# Editing a minibinder against a DUF1917 domain-containing protein

The target was a DUF1917 domain-containing protein. Its site combined a helical surface, where hydrophobic side chains lay among polar and charged ones, with a neighbouring loop and strand.

Target sequence: MLENLRDIHSELIAELITDLKNKKPSEVTDSYWLFARREKGEYPRHTQNTGKWLVFVPLLQVDQVWEQIKQALENGRLGRSAKVSTARPNPNAFNPETKVICVYTYDWTDKEDVMNIREELRRLGITSKIAYKTDEETRSGVYANRGNKQISKYYE

Starting minibinder, 65 residues: MTPEEILKIMSLSELESALKTLEERMKDKGYVEPDSEDAPKGAEAKYNASYWSVKNEIKAAIAAQ

Backbone model:
């Protein structure tokens, strides 16, 4: 029933959230990223050691892969959040036909959690080896620039 | 999480997109500040007030970024 003022307020916010969730990365040109969050169960808050699995997918497949990851995340089978690059031209991207999905974990020192999340991504069909990067490595630019013998924390 | 709790953890990009969508809907419906003489009356008044309230909440969340 939507006649109660509080119910109207909450339902409107829910509708706006649903509209965001229904956006397809391949069709979005007015923002660089779309986001998703865990909606079930508990998952630790991120620490200073947060990091992410990097899932590179072709533009032609990104909507399908994102939907699978989003649903897993929302149902509590992954971490707390994820994001996906969109069709918006990005001057920092060298290949507009390849998109990235970042699947976050709260703390890379909890290797069991990081690898459990990797295994869930395998169950979703992401079976080729992928890189895991810490937020510190991403901010420092270690991934893109050489001179560092190890450019990702994990490659599984 | 409640919708209100999700709003507080949304990114700036998400909040800006939600605000744009809300403002477009409000323009289409003729919803404005509730104290305005142009504000809808009767059954629509509570919807107008709710839309305006959500708009302010999103703007506050953006400002808190």

All structures here, and every gain, loss or tie in binding, were computed rather than measured.

Binder helix 1 lay against target I13, A14 and I17. Helix 2 covered target L16 and reached F35 and R37 on the strand, while helix 3 met target I8, H9 and L12. Each variant was made from the working design, the best found up to that point. Edits always refer to binder positions.

## The target's helical face and its margin

Predicted binding after L7K+Y51S deteriorated sharply. Binder L7 had rested against target I13, and binder Y51 against target L12. The variant could not be placed reliably, but a charge at one hydrophobic contact and a much smaller side chain at the other plausibly left this face poorly covered. Neither edit was kept.

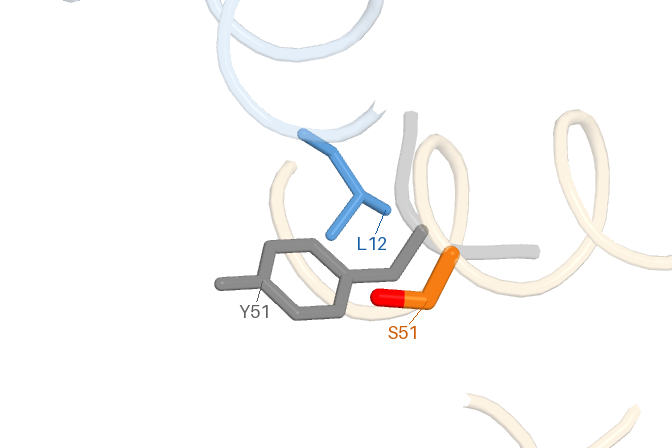
Binder edit Y51S beside target L12, with the old side chain gray, the new one orange and target residues blue. In every panel, a dashed line is a polar contact in that particular model; the text counts only contacts that most of the models share.

Bearing R25K+V54I, the binder was predicted to bind more strongly. Binder K25 retained arginine's salt bridges to target E15 and D19, and binder I54 met target H9, L12 and I13 as valine had, perhaps filling the space better with its extra carbon. Elsewhere, binder K20 and T21 gained hydrogen bonds to the target's D30 backbone and K23, respectively, while binder L7 and S50 lost contacts. Neither edit could be credited alone, and both entered the working design.

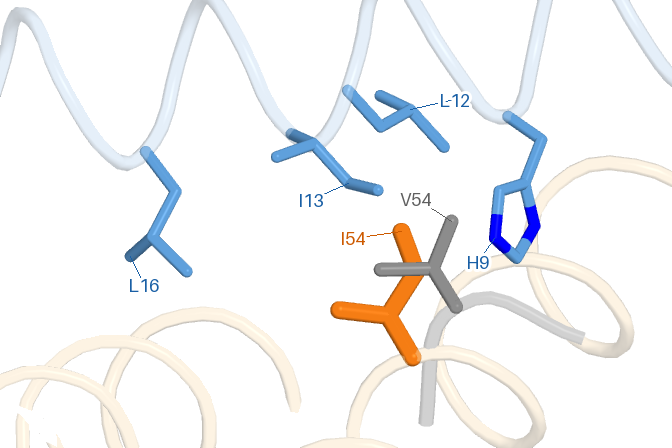
Binder edit V54I among target H9, L12, I13 and L16.

Versus the working design, S17N+A18L+T21V was expected to be much the stronger binder. Binder S17 and A18 in helix 2 had only grazed the target. Now N17 lay against target L20 and hydrogen-bonded to S31 and the W33 backbone, while binder L18 covered target L16, I17 and L20. Binder V21 gave up threonine's contact with target L16 and hydrogen bond to K23, settling against target L20. Fuller hydrophobic coverage and the new polar anchor probably acted together, and all three edits were carried forward.

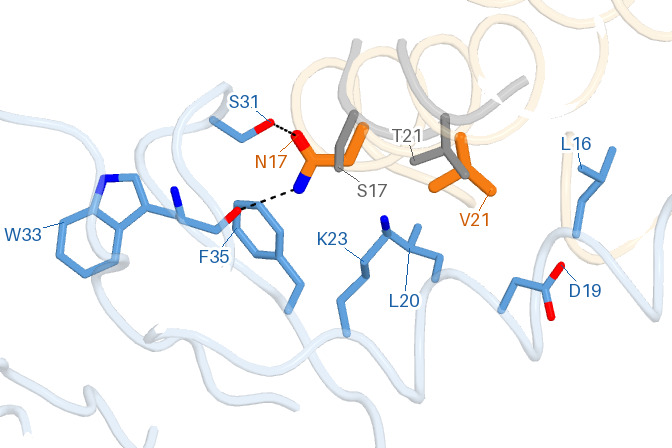
Binder edits S17N and T21V near target L16, L20, K23, S31 and W33.

## Helix 2, the target loop and flanking contacts

The P3Y+N17S+S50L variant bound far less strongly than the working design in the prediction. No dependable complex emerged. Serine was probably too short for the hydrogen bonds of binder N17 to target S31 and W33. Larger residues may also have fitted poorly at binder P3, which met target S10, I13 and A14, or at the lightly engaged binder S50.

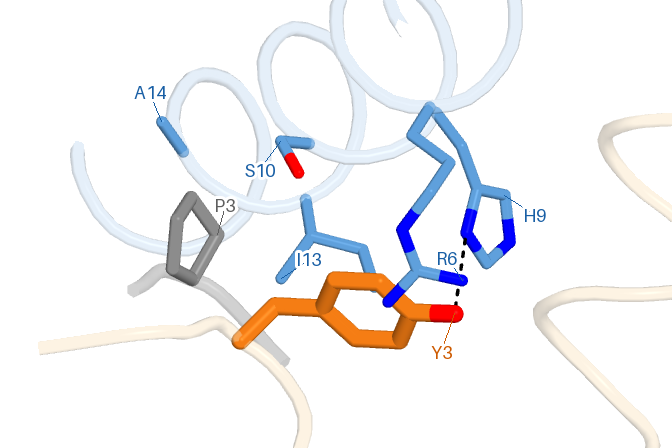
Binder edit P3Y near target S10, I13 and A14.

After N17E+L22F, modelled binding fell steeply. The variant's placement was uncertain, leaving only the old contacts as a guide. Glutamate lacks the amide with which binder N17 could donate a hydrogen bond, and phenylalanine may have been too bulky where binder L22 touched target L16. The working design stood.

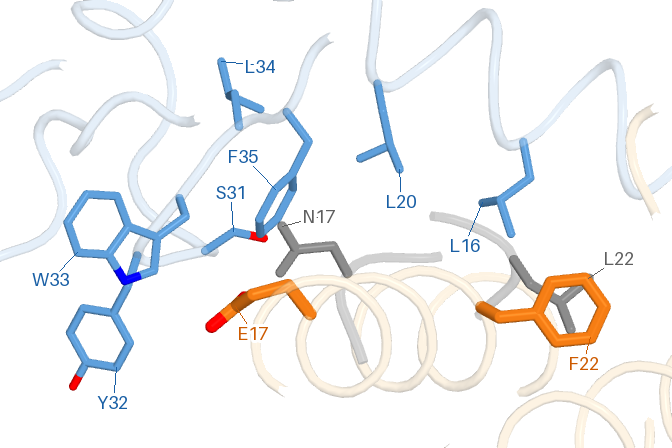
Binder edits N17E and L22F near target L16, L20, S31 and W33.

With N17E+K25Y+Y51I, the binder was computed to bind far less strongly. Besides replacing the amide at position 17, these edits removed the positive charge facing target E15 and D19 and the aromatic ring against target L12. Without a trustworthy structure, their contributions could not be separated.

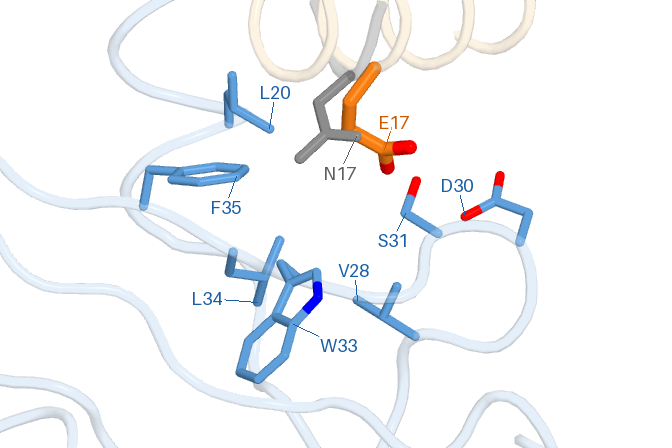
Binder edit N17E near target L20, S31 and W33, with the variant superimposed on the earlier design's pose.

Compared with the working design, E24R+K25G was predicted to be about as good a binder. Binder E24 had formed a salt bridge with target K23, while binder K25 had paired with target E15 and D19 and touched L16. Neither replacement held a steady contact. These charge pairs therefore seemed to add little, as is common where water competes for them. The edits were not adopted.

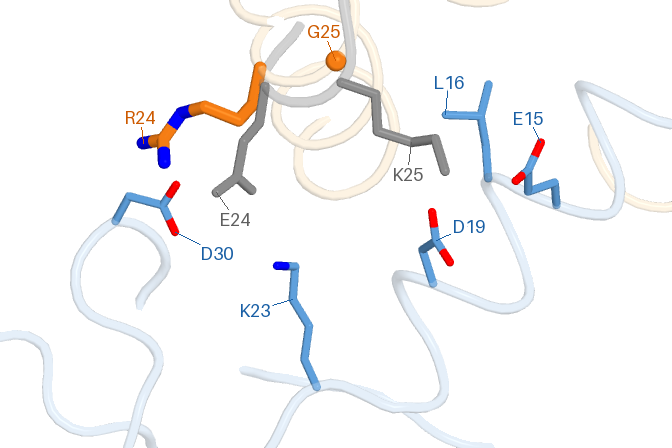
Binder edits E24R and K25G near target E15, L16, D19 and K23.

In the calculation, L7F+K20L+S53K bound much less strongly than the working design. Binder F7 still met target I13, and binder K53 gained contact with target H9. Binder L20, however, lost lysine's hydrogen bonds to target S31 and the D30 backbone, although it also removed a positive charge near target R88. Binder P3 lost target A14, and binder E4 lost target S10. The cost could have arisen at the loop, along helix 1, or both.

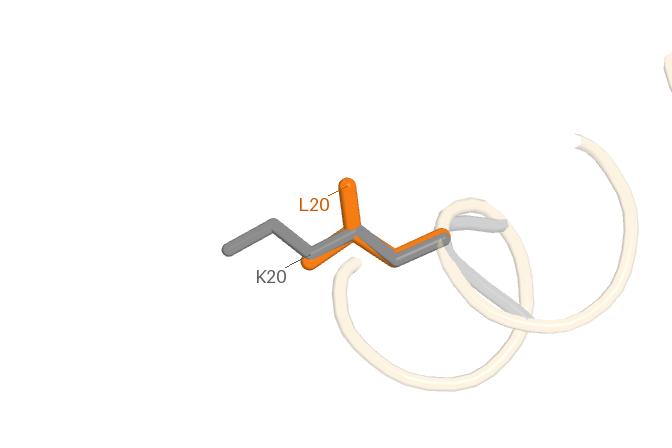
Binder edit K20L, with the old binder superimposed on the new pose and no target residue near enough to draw.

Computed binding after L18W+I54H+E57L deteriorated greatly. No reliable arrangement was found. Tryptophan may have crowded the place of binder L18 among target L16, I17 and L20. In helix 3, histidine brought a polar ring to the position facing target L12 and I13, and leucine could not preserve the hydrogen bond from binder E57 to target H9.

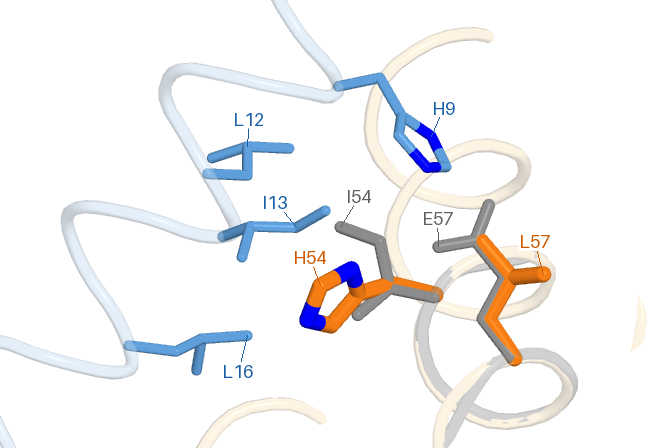
Binder edits I54H and E57L near target H9, L12 and I13, with the variant superimposed on the earlier design's pose.

Carrying S13E+N17D+S50A, the binder was expected to bind far more weakly. Binder E13 still touched target F35, and binder A50 remained peripheral. Binder D17 retained target L20 and S31 but lost the hydrogen bond to the W33 backbone. Aspartate resembles asparagine in shape but lacks its side-chain donor, a plausible explanation, though the accompanying edits may have contributed.

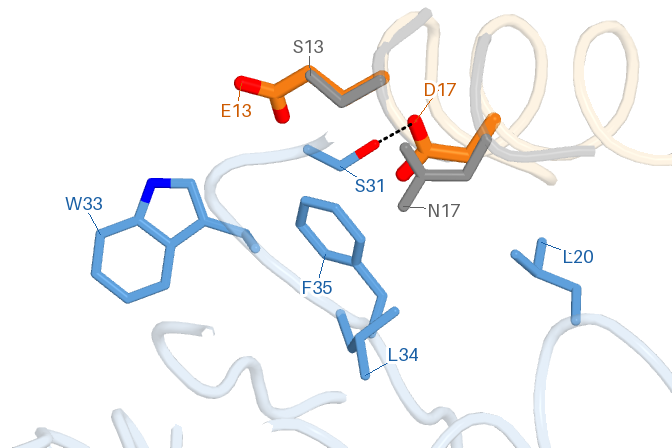
Binder edits N17D and S13E near target L20, S31, W33 and F35.

Against the working design, I9E+L22Y+E24W was modelled as much the weaker binder. Binder I9 had leaned on target R37, binder L22 on target L16, and binder E24 had paired with target K23. Glutamate might in principle attract R37, but no credible complex supported this. The larger aromatic residues may have disturbed the seating of helix 2.

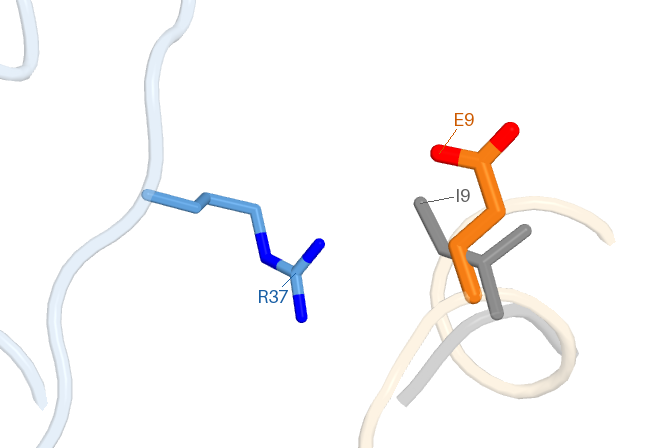
Binder edit I9E beside target R37, with the variant superimposed on the earlier design's pose.

The I6M+N17E variant was predicted to bind far less strongly than the working design. Binder M6 preserved the contact with target I17. Binder E17, like aspartate, kept target L20 and S31 but lost the W33 backbone bond, and binder E24 now lay near the like-charged target D30. This again suggested that an acid was a poor substitute for the amide, although a cost from methionine remained possible.

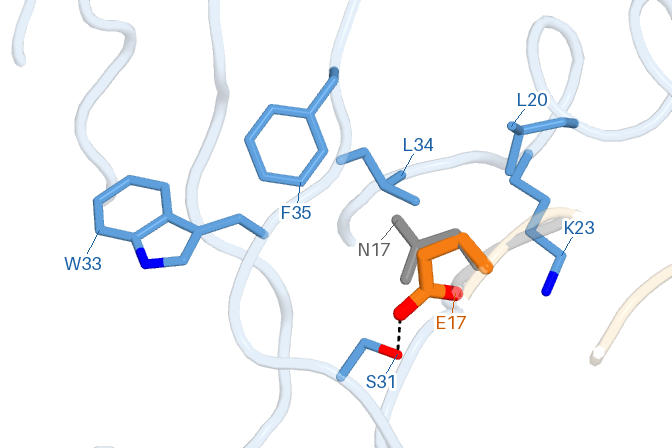
Binder edit N17E near target L20, S31 and W33.

## Helices 1 and 3 and the strand side of the site

Following L7R+I54K, predicted binding dropped sharply. Binder L7 and I54 had converged on target I13, with I54 also meeting target H9 and L12. The new complex was too uncertain to interpret, but burying positive charges against this mostly hydrophobic patch would probably be costly.

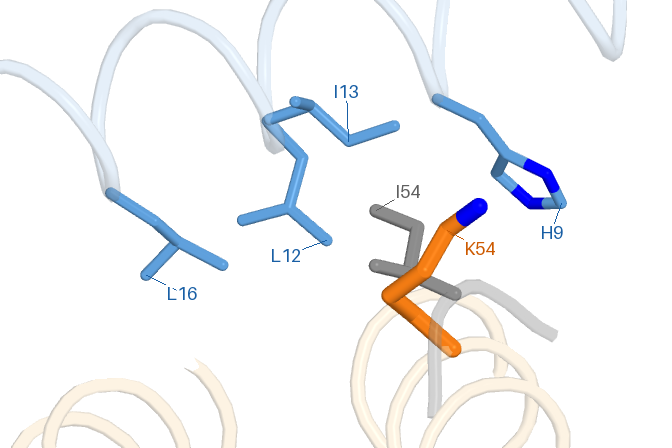
Binder edit I54K among target H9, L12, I13 and L16.

Bearing P3F+S13Y, the binder bound much less strongly in the model. Binder Y13 added target W33 to the existing F35 contact. Binder F3, however, retained only target I13, losing S10 and A14, and neighbouring binder E4 lost its hold on target S10 and I13. A poorer fit at the start of helix 1 may have outweighed any gain at the strand.

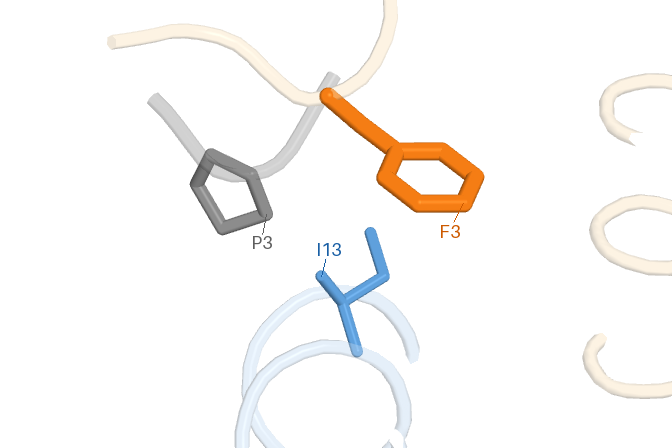
Binder edit P3F beside target I13, with the old binder superimposed on the new pose.

Versus the working design, M10I+Y51M was predicted to be the weaker binder. Position 10, in a binder loop, remained marginal to the interface, and binder M51 touched target L12 as tyrosine had. The contacts did not explain the decline.

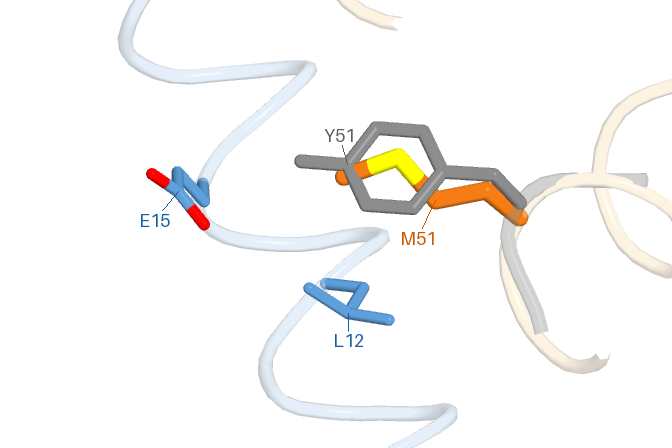
Binder edit Y51M near target L12 and E15.

By computation, E14D+L22F+K25M bound far less strongly than the working design. Its position on the target was unresolved. Binder E14 had rested on target F35 and formed a salt bridge with R37, which the shorter aspartate might not reach. Phenylalanine may have crowded target L16. Losing the charge of binder K25 was a less likely cause, since it had been tolerated in E24R+K25G.

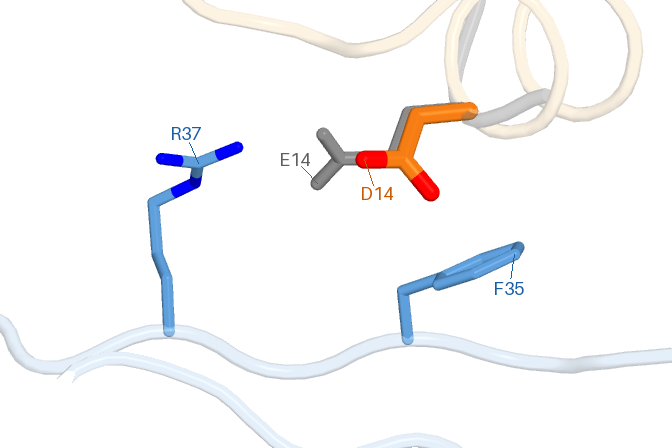
Binder edit E14D near target F35 and R37, with the variant superimposed on the earlier design's pose.

Modelled binding after P3R+L22H+I54Q worsened greatly. Each binder helix exchanged a nonpolar contact residue for a polar or charged one, facing target I13 or L16. No convincing complex resulted, consistent with this surface needing hydrophobic partners.

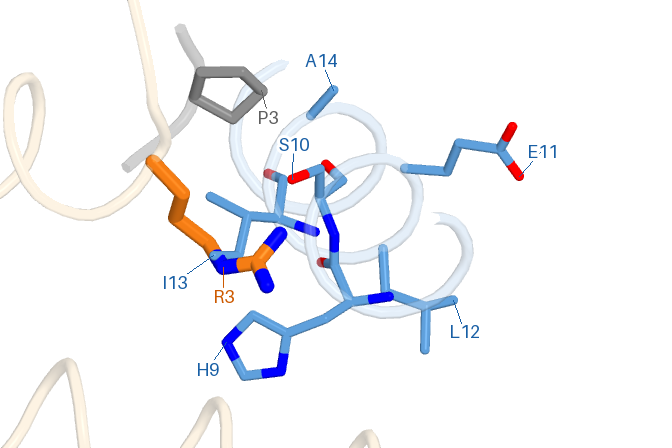
Binder edit P3R near target S10, I13 and A14, with the variant superimposed on the earlier design's pose.

With I9F+E14D, the binder was expected to bind far more weakly. Binder I9 and E14 had both engaged target R37, through packing and charge pairing respectively. Enlarging one and shortening the other may have spoiled that fit, though the variant could not be positioned well enough to tell.

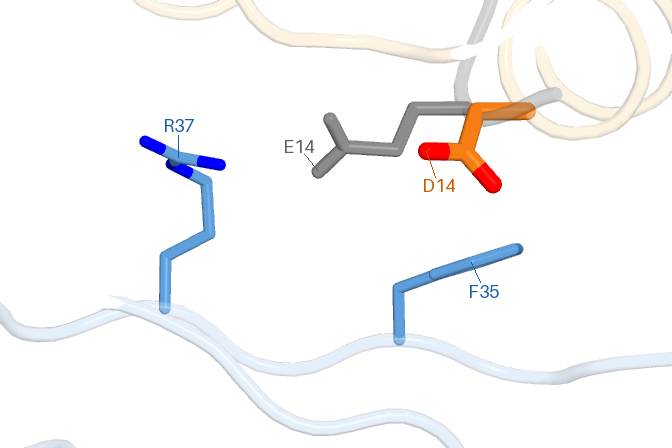
Binder edit E14D beside target F35 and R37.

Relative to the working design, L7F+N17H+S50F was computed to be the weaker binder. Binder F50 reached target L5, I8, H9 and L12, which serine had only skimmed, and binder F7 retained target I13. Binder H17 exchanged the hydrogen bonds to target S31 and W33 for one to D30. As in the earlier L7F variant, binder P3 and E4 lost target A14 and S10, respectively. The added packing apparently did not repay these losses.

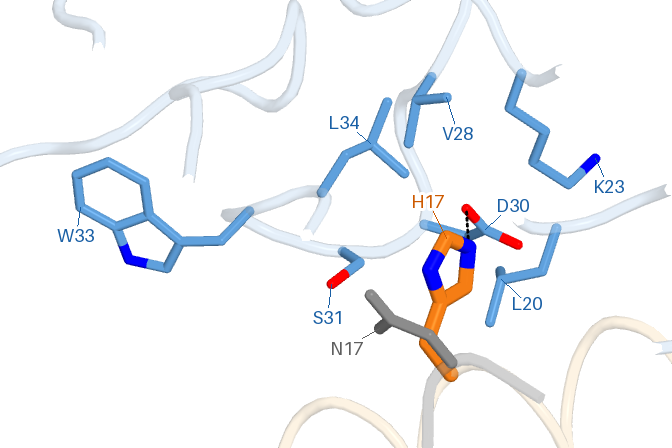
Binder edit N17H near target L20, D30, S31 and W33.

## The whole interface

The best design carried S17N+A18L+T21V+R25K+V54I and was predicted to bind far more strongly than the starting minibinder.

Final sequence: MTPEEILKIMSLSELENLLKVLEEKMKDKGYVEPDSEDAPKGAEAKYNASYWSIKNEIKAAIAAQ

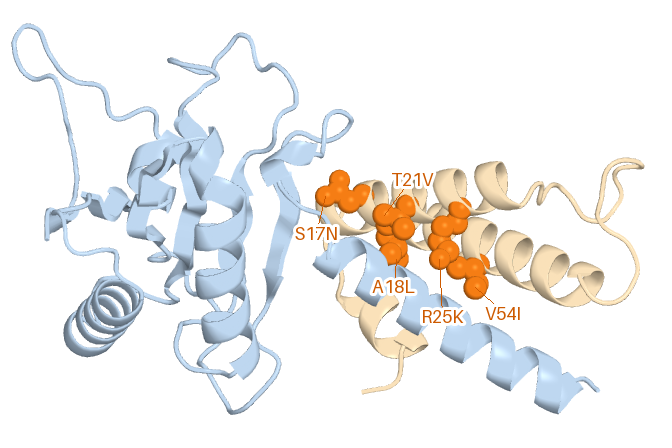
The final complex, with the target pale blue, the binder pale orange and side chains that differ from the start shown as orange spheres.

The predictions favored aliphatic side chains at binder L7, L18, V21, L22 and I54, covering target L12, I13, L16, I17 and L20, with binder P3 and Y51 alongside. Beside this core, they favored asparagine at binder position 17 for hydrogen bonds to target S31 and the W33 backbone, binder K20 against the loop, and binder I9 and E14 around target R37. The salt bridges of binder positions 24 and 25 appeared dispensable.

Because edits came in groups, these preferences remained inferences. On that evidence, the predictions favored avoiding charged or polar residues over the hydrophobic face, acids at binder position 17, a shorter acid at 14, and bulky rings at 3, 7, 18 and 22.